# Mutating a Nanobody Against a Phage Protein

The nanobody covers a patch of its target, a phage protein, where β-strands lie beside a helix and several loops. Exposed aromatic rings there are interspersed with acidic side chains.

Target sequence: MNMNAEPIKKSLYDKLKAQGVNRVKLCFSGGSDEGFLDVFIYPEFDYKDEAARDLVKEVENWAWEVYSYSGAGEGNDYGDNITYDLVENTVETEEWYMERTYGDSSEGELVVEDEE

Starting nanobody: QVQLQESGGGLVQAGGSLRLSCAASGHTDSLYVMGWFRQAPGKEREFVGAINVITDRTSYADSVKDRFTISRDNAKNTVYLEMNNLKPEDTAVYYCAARPNSEKYPGPIYGIDYWGQGTQVTVSS

Predicted starting complex, target first:
Amino acid sequence: MNMNAEPIKKSLYDKLKAQGVNRVKLCFSGGSDEGFLDVFIYPEFDYKDEAARDLVKEVENWAWEVYSYSGAGEGNDYGDNITYDLVENTVETEEWYMERTYGDSSEGELVVEDEE
Amino acid sequence: QVQLQESGGGLVQAGGSLRLSCAASGHTDSLYVMGWFRQAPGKEREFVGAINVITDRTSYADSVKDRFTISRDNAKNTVYLEMNNLKPEDTAVYYCAARPNSEKYPGPIYGIDYWGQGTQVTVSS
């Protein structure tokens, strides 16, 4: 079940546009641990640039004001990606979760090692 | 590339405290997450906690939440693990870990590119 996208705060939207940002992606993840957020800004920013790092902090702070995401869960890791397209002014949501899949199997003769 | 060096391990009595350090060197500009894992003898390696090195937001495993705290010294590319109220079950080799920002492997436990050599923590009863 996809998360509902929250409106972006006007002041943050204006700042992102002024800095030339085309897209912001929020990657929430959870599971047996506390929830976690990875923020991606496009075009890709240089982590050495303090202004770019401050922008990531502003996005993360806003995201945690309007979203809640628990890492506590009963099973496999899961997540929700929310992408804000600042050129088309659209928002997409995407849900994912980890599942086990099985590959091919094989058989062989049991070999008993000689005792020496 | 990136090298991680842990320090601060040792022997401590149950109920005590210990602080581990992890110094990162090399091409550290690309790092996005740093954190800690641990491995007790005969057990699988398990996540302890992580910090986003851009935002300083932390995440912890349930088993250590409220007892362990991760912090960072921006100027020294160093991450700390403050361990309080230690229990014998916290005995393990503690590893520093780090990863870059990657859309392929978001989250604190995936896509770890760099590991330290480990430091032993022993909690006596």

All structures and outcomes here are computed, and none has been checked by experiment. Residues are numbered sequentially along each chain, not by an antibody scheme. Mutations are always in the binder, and each mutant is built from and compared with the best design so far.

## 1. Positions 57, 99 and 106

The first mutant has histidine in place of Arg57, lysine in place of Arg99 and arginine in place of Pro106. The original arginines pair with target Glu60 and Asp38, respectively, and the proline rests on Cys27 and Asp38. It ranks far worse. No reliable pose emerges, possibly because both salt bridges are disturbed.

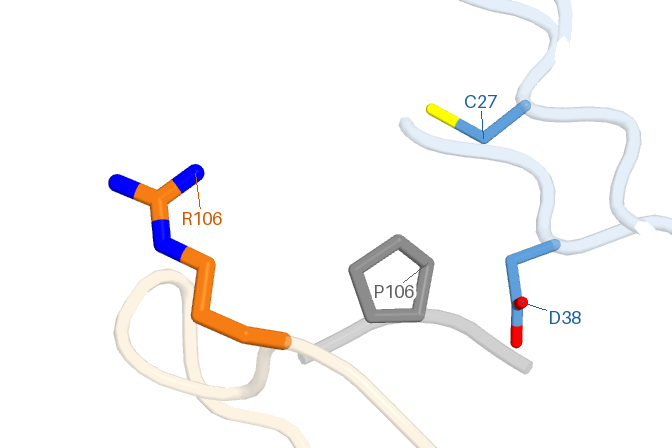
Arginine in place of Pro106, overlaid on the earlier pose near target Cys27 and Asp38, with the old side chain gray, the new orange and target residues blue. Here and below, any dashes link polar atoms that lie close in one sampled model; the description keeps to bonds found in a majority of the models.

## 2. Positions 32, 54 and 59

Phenylalanine goes in place of Tyr32, Ile54 and Ser59. On the target, the tyrosine hydrogen-bonds to the Val39 backbone, the isoleucine meets Tyr47, Arg53 and Val56, and the serine touches Phe36. The predicted effect is negative. Lacking a hydroxyl, Phe32 only grazes target Val39, while Phe54 loses target Tyr47 and Val56. Either loss could contribute.

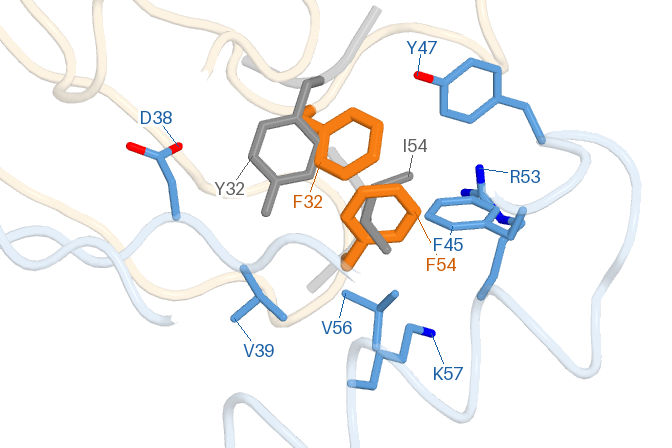
Phenylalanine in place of Ile54 and Tyr32, near target Val39, Tyr47 and Arg53.

## 3. Positions 59 and 101

Glutamate stands in place of Ser59, which touches target Phe36, and aspartate in place of Asn101, which contacts target Phe40 and Tyr47. Binding is predicted to be much weaker. The pose is uncertain, but the acidic surface may repel the added negative charges.

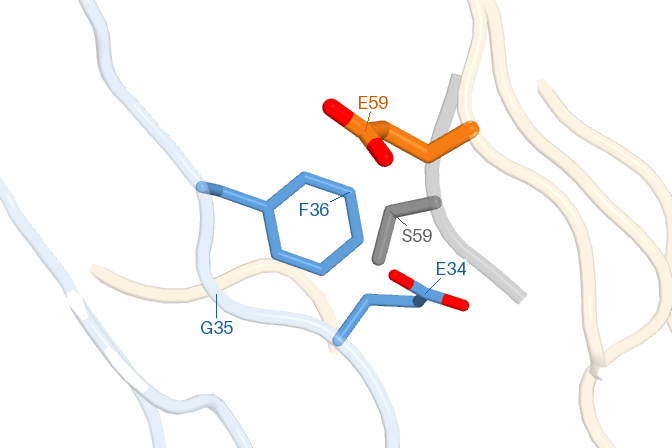
Glutamate in place of Ser59, near target Glu34, Gly35 and Phe36.

## 4. Positions 29 and 54

This mutant has glutamate in place of Asp29, a salt-bridge partner of target Lys48, and tryptophan in place of Ile54, which lies against the target helix. It ranks better, and both mutations are kept. Trp54 retains target Tyr47, Arg53 and Val56 and adds Lys57. Broader packing may outweigh the salt bridges lost at binder positions 29 and 57, though neither mutation is tested alone.

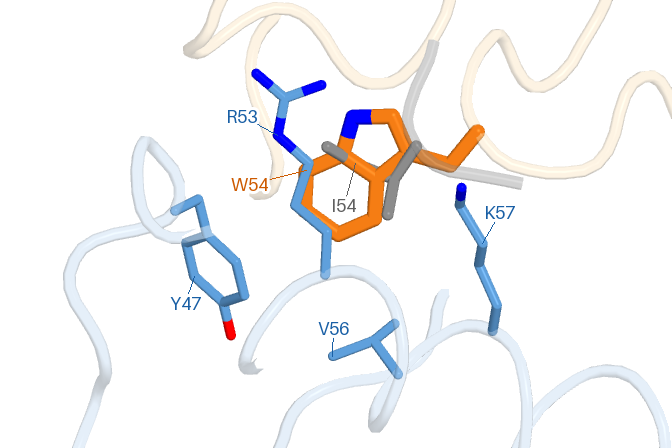
Tryptophan in place of Ile54, near target Tyr47, Arg53, Val56 and Lys57.

## 5. Positions 57 and 59

CDR2 receives tyrosine in place of Arg57, which leans on target Trp64, and phenylalanine in place of Ser59, which bonds to the target's Glu34 backbone. The ranking is essentially unchanged, and neither is kept. Tyr57 still meets Trp64, while Phe59 covers target Glu34 through Phe36, perhaps offsetting the lost hydrogen bond.

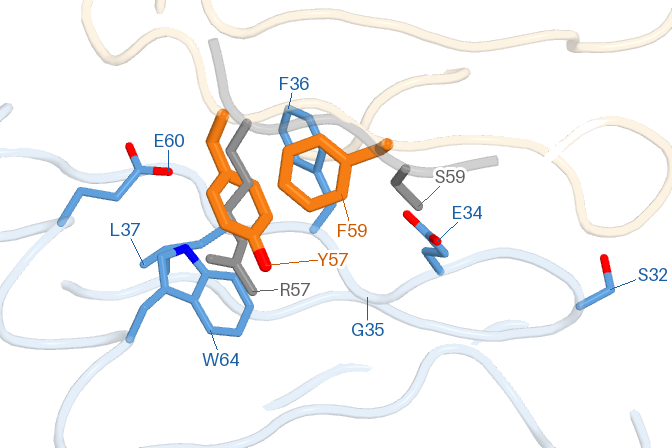
Phenylalanine in place of Ser59 and tyrosine in place of Arg57, near target Phe36 and Trp64.

## 6. Positions 33, 54 and 108

Threonine in place of Val33 and leucine in place of Pro108 alter two neighbors of target Phe36, while serine in place of Trp54 alters the helix contact. The mutant comes out far behind in the prediction. It cannot be placed confidently, plausibly because serine gives up so much nonpolar surface.

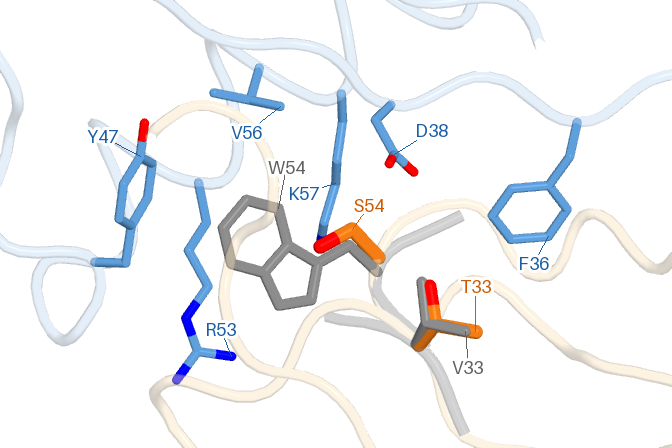
Serine in place of Trp54 and threonine in place of Val33, overlaid on the earlier pose near target Phe36 and Val56.

## 7. Positions 54, 101 and 109

Next come isoleucine in place of Trp54, arginine in place of Asn101 and threonine in place of Ile109. The old residues touch the target's helix, Phe40 and Asn76, respectively. The combination is computed to be highly unfavorable. No dependable pose remains. Since the starting design accommodates Ile54, suspicion leans toward the bulky arginine.

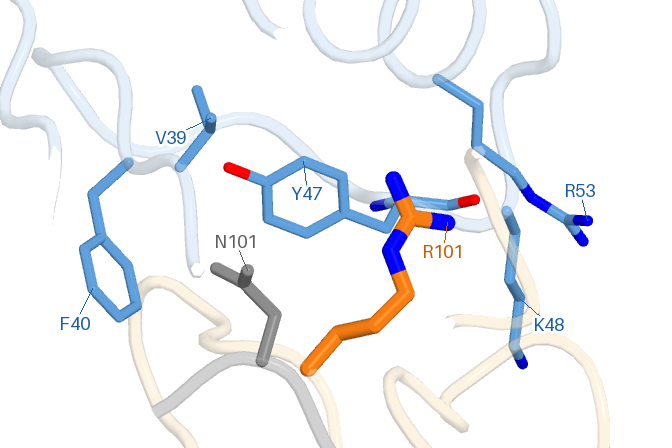
Arginine in place of Asn101, overlaid on the earlier pose near target Val39, Phe40 and Tyr47.

## 8. Positions 32 and 55

Arginine in place of Tyr32 and tyrosine in place of Thr55 change two hydrogen-bond partners of target Glu60. The predicted effect is strongly negative. Arg32 forms a salt bridge with Glu60 and Tyr55 reaches target Trp64, but binder Asn52 loses its bond to Glu60, which suggests crowding.

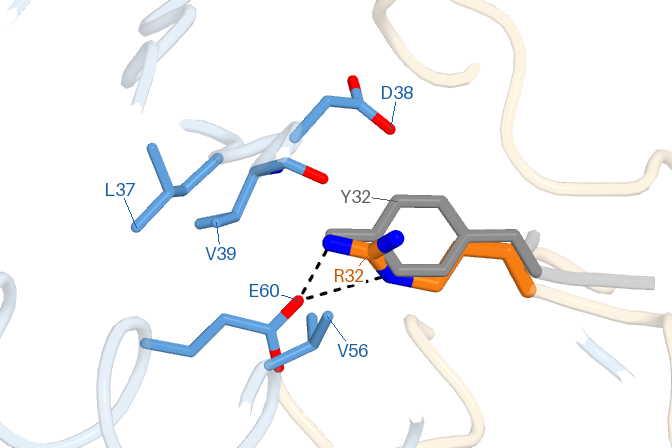
Arginine in place of Tyr32, near target Asp38, Val39 and Glu60.

## 9. Position 106

The sole mutation is valine in place of Pro106, a CDR3 residue resting on target Cys27 and Asp38. The mutant is predicted to bind more tightly and becomes the best design so far. Valine keeps only the Cys27 contact, so the contacts do not explain the gain.

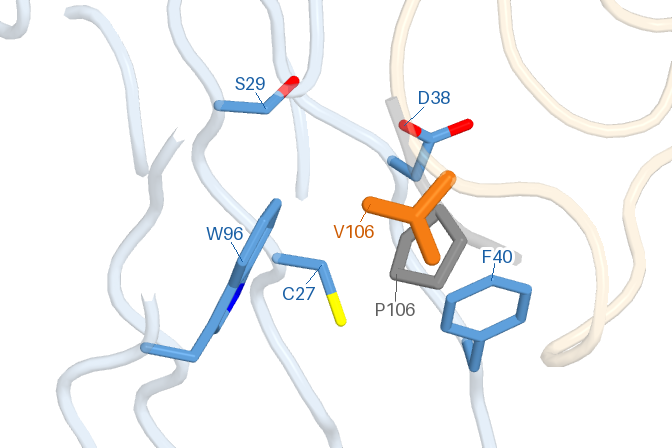
Valine in place of Pro106, near target Cys27, Asp38 and Phe40.

## 10. Positions 103, 106 and 109

CDR3 takes asparagine in place of Glu103, proline in place of Val106 and glutamine in place of Ile109. On the target, the glutamate contacts Lys25, Phe40 and Tyr42, the valine Cys27, and the isoleucine Gly75 and Asn76. The mutant comes out ahead in the prediction, and all three carry forward.

Asn103 stays against target Phe40 and Tyr42, Pro106 spans target Cys27, Asp38 and Phe40, and Gln109 hydrogen-bonds to target Asp77. Because proline alone ranks below valine, the gain probably involves one or both neutral amides, which may suit this acidic surface.

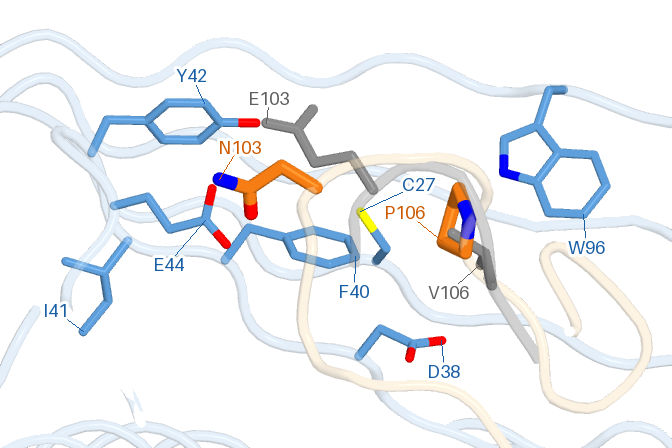
Proline in place of Val106 and asparagine in place of Glu103, near target Cys27, Phe40 and Tyr42.

## 11. Positions 101 and 106

Here proline is in place of Asn101, which bonds to the target's Val39 backbone, and glutamate in place of Pro106, which sits over target Asp38. The mutant ranks much worse. Glu106 gains a salt bridge to target Lys25, but Pro101 cannot donate a hydrogen bond. That loss, or a negative charge near Asp38, may be responsible.

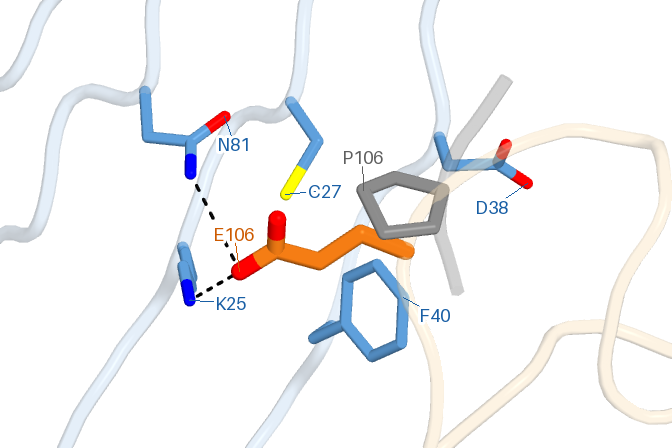
Glutamate in place of Pro106, near target Lys25, Asp38 and Asn81.

## 12. Positions 54, 102 and 103

Isoleucine in place of Trp54 and glutamate in place of Asn103 restore starting residues beside the target's helix and Tyr42. With them comes leucine in place of Ser102, which skims target Phe40. Predicted binding is far weaker. The pose shifts and Ile54 falls short of target Lys57, consistent with a role for tryptophan without proving it.

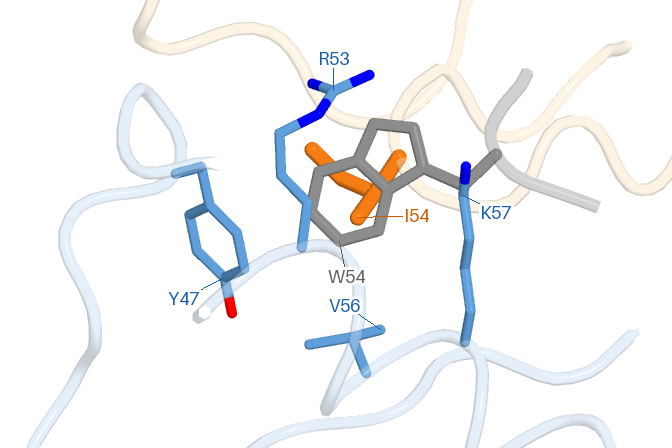
Isoleucine in place of Trp54, near target Tyr47, Arg53, Val56 and Lys57.

## 13. Positions 99, 101 and 108

This mutant combines histidine in place of Arg99, arginine in place of Asn101 and asparagine in place of Pro108. The old residues engage target Asp38, Val39 and Phe36, respectively. The computed result is very unfavorable. No convincing complex forms, perhaps because three contacts along one strand change together.

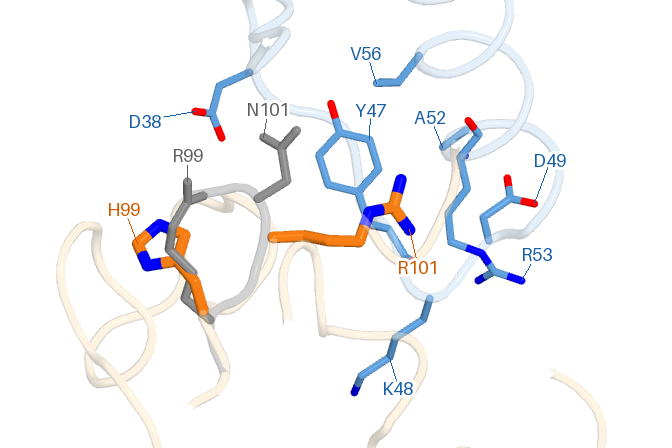
Arginine in place of Asn101 and histidine in place of Arg99, overlaid on the earlier pose near target Asp38 and Tyr47.

## 14. Positions 51 and 107

Glutamine goes in place of Ile51, which brushes target Phe36, and valine in place of Gly107, whose backbone bonds to target Asp38. The mutant falls far behind in the prediction. Its pose is unresolved. Position 107 may lack room for a side chain, although the glutamine could also matter.

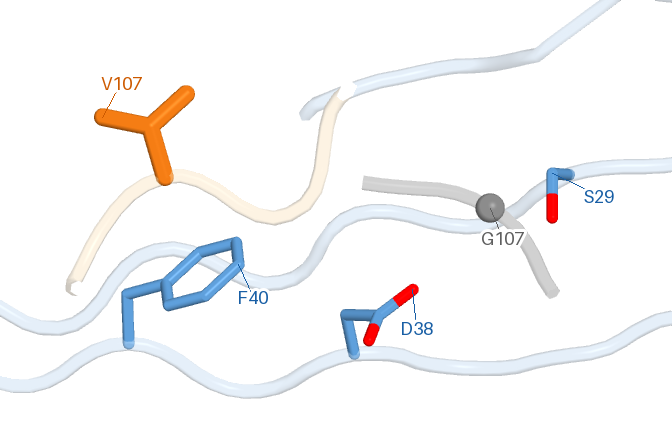
Valine in place of Gly107, overlaid on the earlier pose near target Ser29, Asp38 and Phe40.

## 15. Position 32

Arginine in place of Tyr32 now appears alone. The tyrosine lies on target Asp38 and hydrogen-bonds to Glu60 and the Val39 backbone. The predicted effect is large and negative. Arginine keeps all three partners and forms a salt bridge with Glu60, yet binder Thr55 and Ser59 lose hydrogen bonds. A flexible, charged chain apparently cannot stand in for the rigid ring without unsettling other contacts.

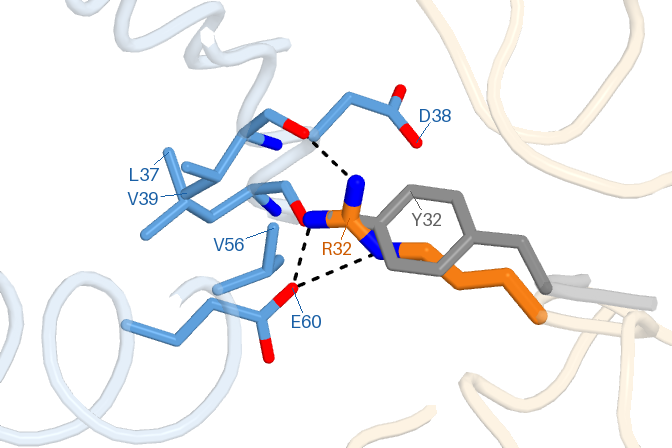
Arginine in place of Tyr32, beside target Asp38, Val39 and Glu60.

## 16. Positions 106 and 107

Alanine in place of Pro106 and asparagine in place of Gly107 change adjacent residues that contact target Asp38. The mutant ranks far worse. Once more, a design lacking this glycine has no trustworthy pose, suggesting that the loop needs its small size or backbone freedom.

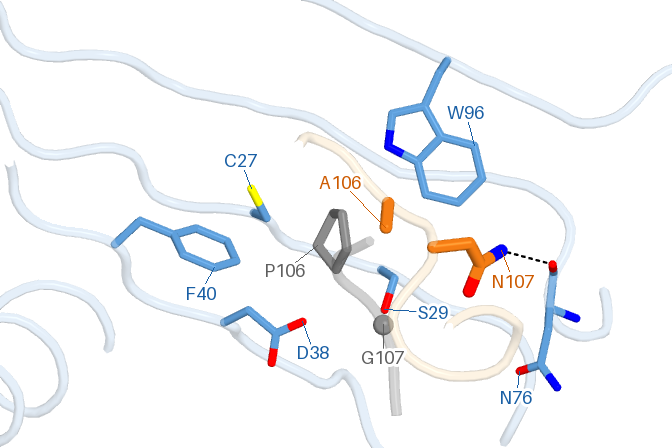
Alanine in place of Pro106 and asparagine in place of Gly107, overlaid on the earlier pose near target Cys27 and Asp38.

## The resulting design

Mutant 10 is the best overall and ranks far better than the start. It differs by Glu29, Trp54, Asn103 and Gln109, and its interface is predicted with confidence.

Final sequence: QVQLQESGGGLVQAGGSLRLSCAASGHTESLYVMGWFRQAPGKEREFVGAINVWTDRTSYADSVKDRFTISRDNAKNTVYLEMNNLKPEDTAVYYCAARPNSNKYPGPQYGIDYWGQGTQVTVSS

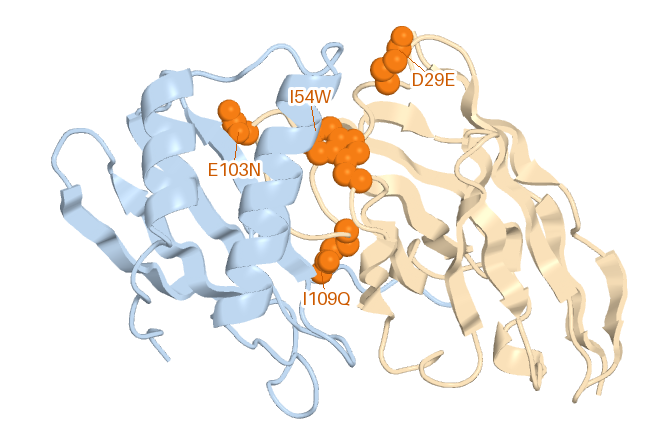
The final complex, with the target pale blue, the binder pale orange and side chains that differ from the start as orange spheres.

## What this target wants from a binder

At the target helix, the predictions favor a broad tryptophan ring at binder position 54, with uncharged hydrogen-bond donors (Tyr32, Asn52 and Thr55) around target Glu60. Along the strands, they favor Arg99 and Gly107 at target Asp38, Asn101 at the target's Val39 backbone, and compact nonpolar residues at 33, 106 and 108. Neutral amides at 103 and 109 are favored in combination.

The clearest thing to avoid is arginine at 32. Combined mutations also argue against shrinking residue 54, replacing Asn101 or Gly107, and putting a charge at 106. In these predictions, a new salt bridge is no substitute for close packing and intact hydrogen bonds.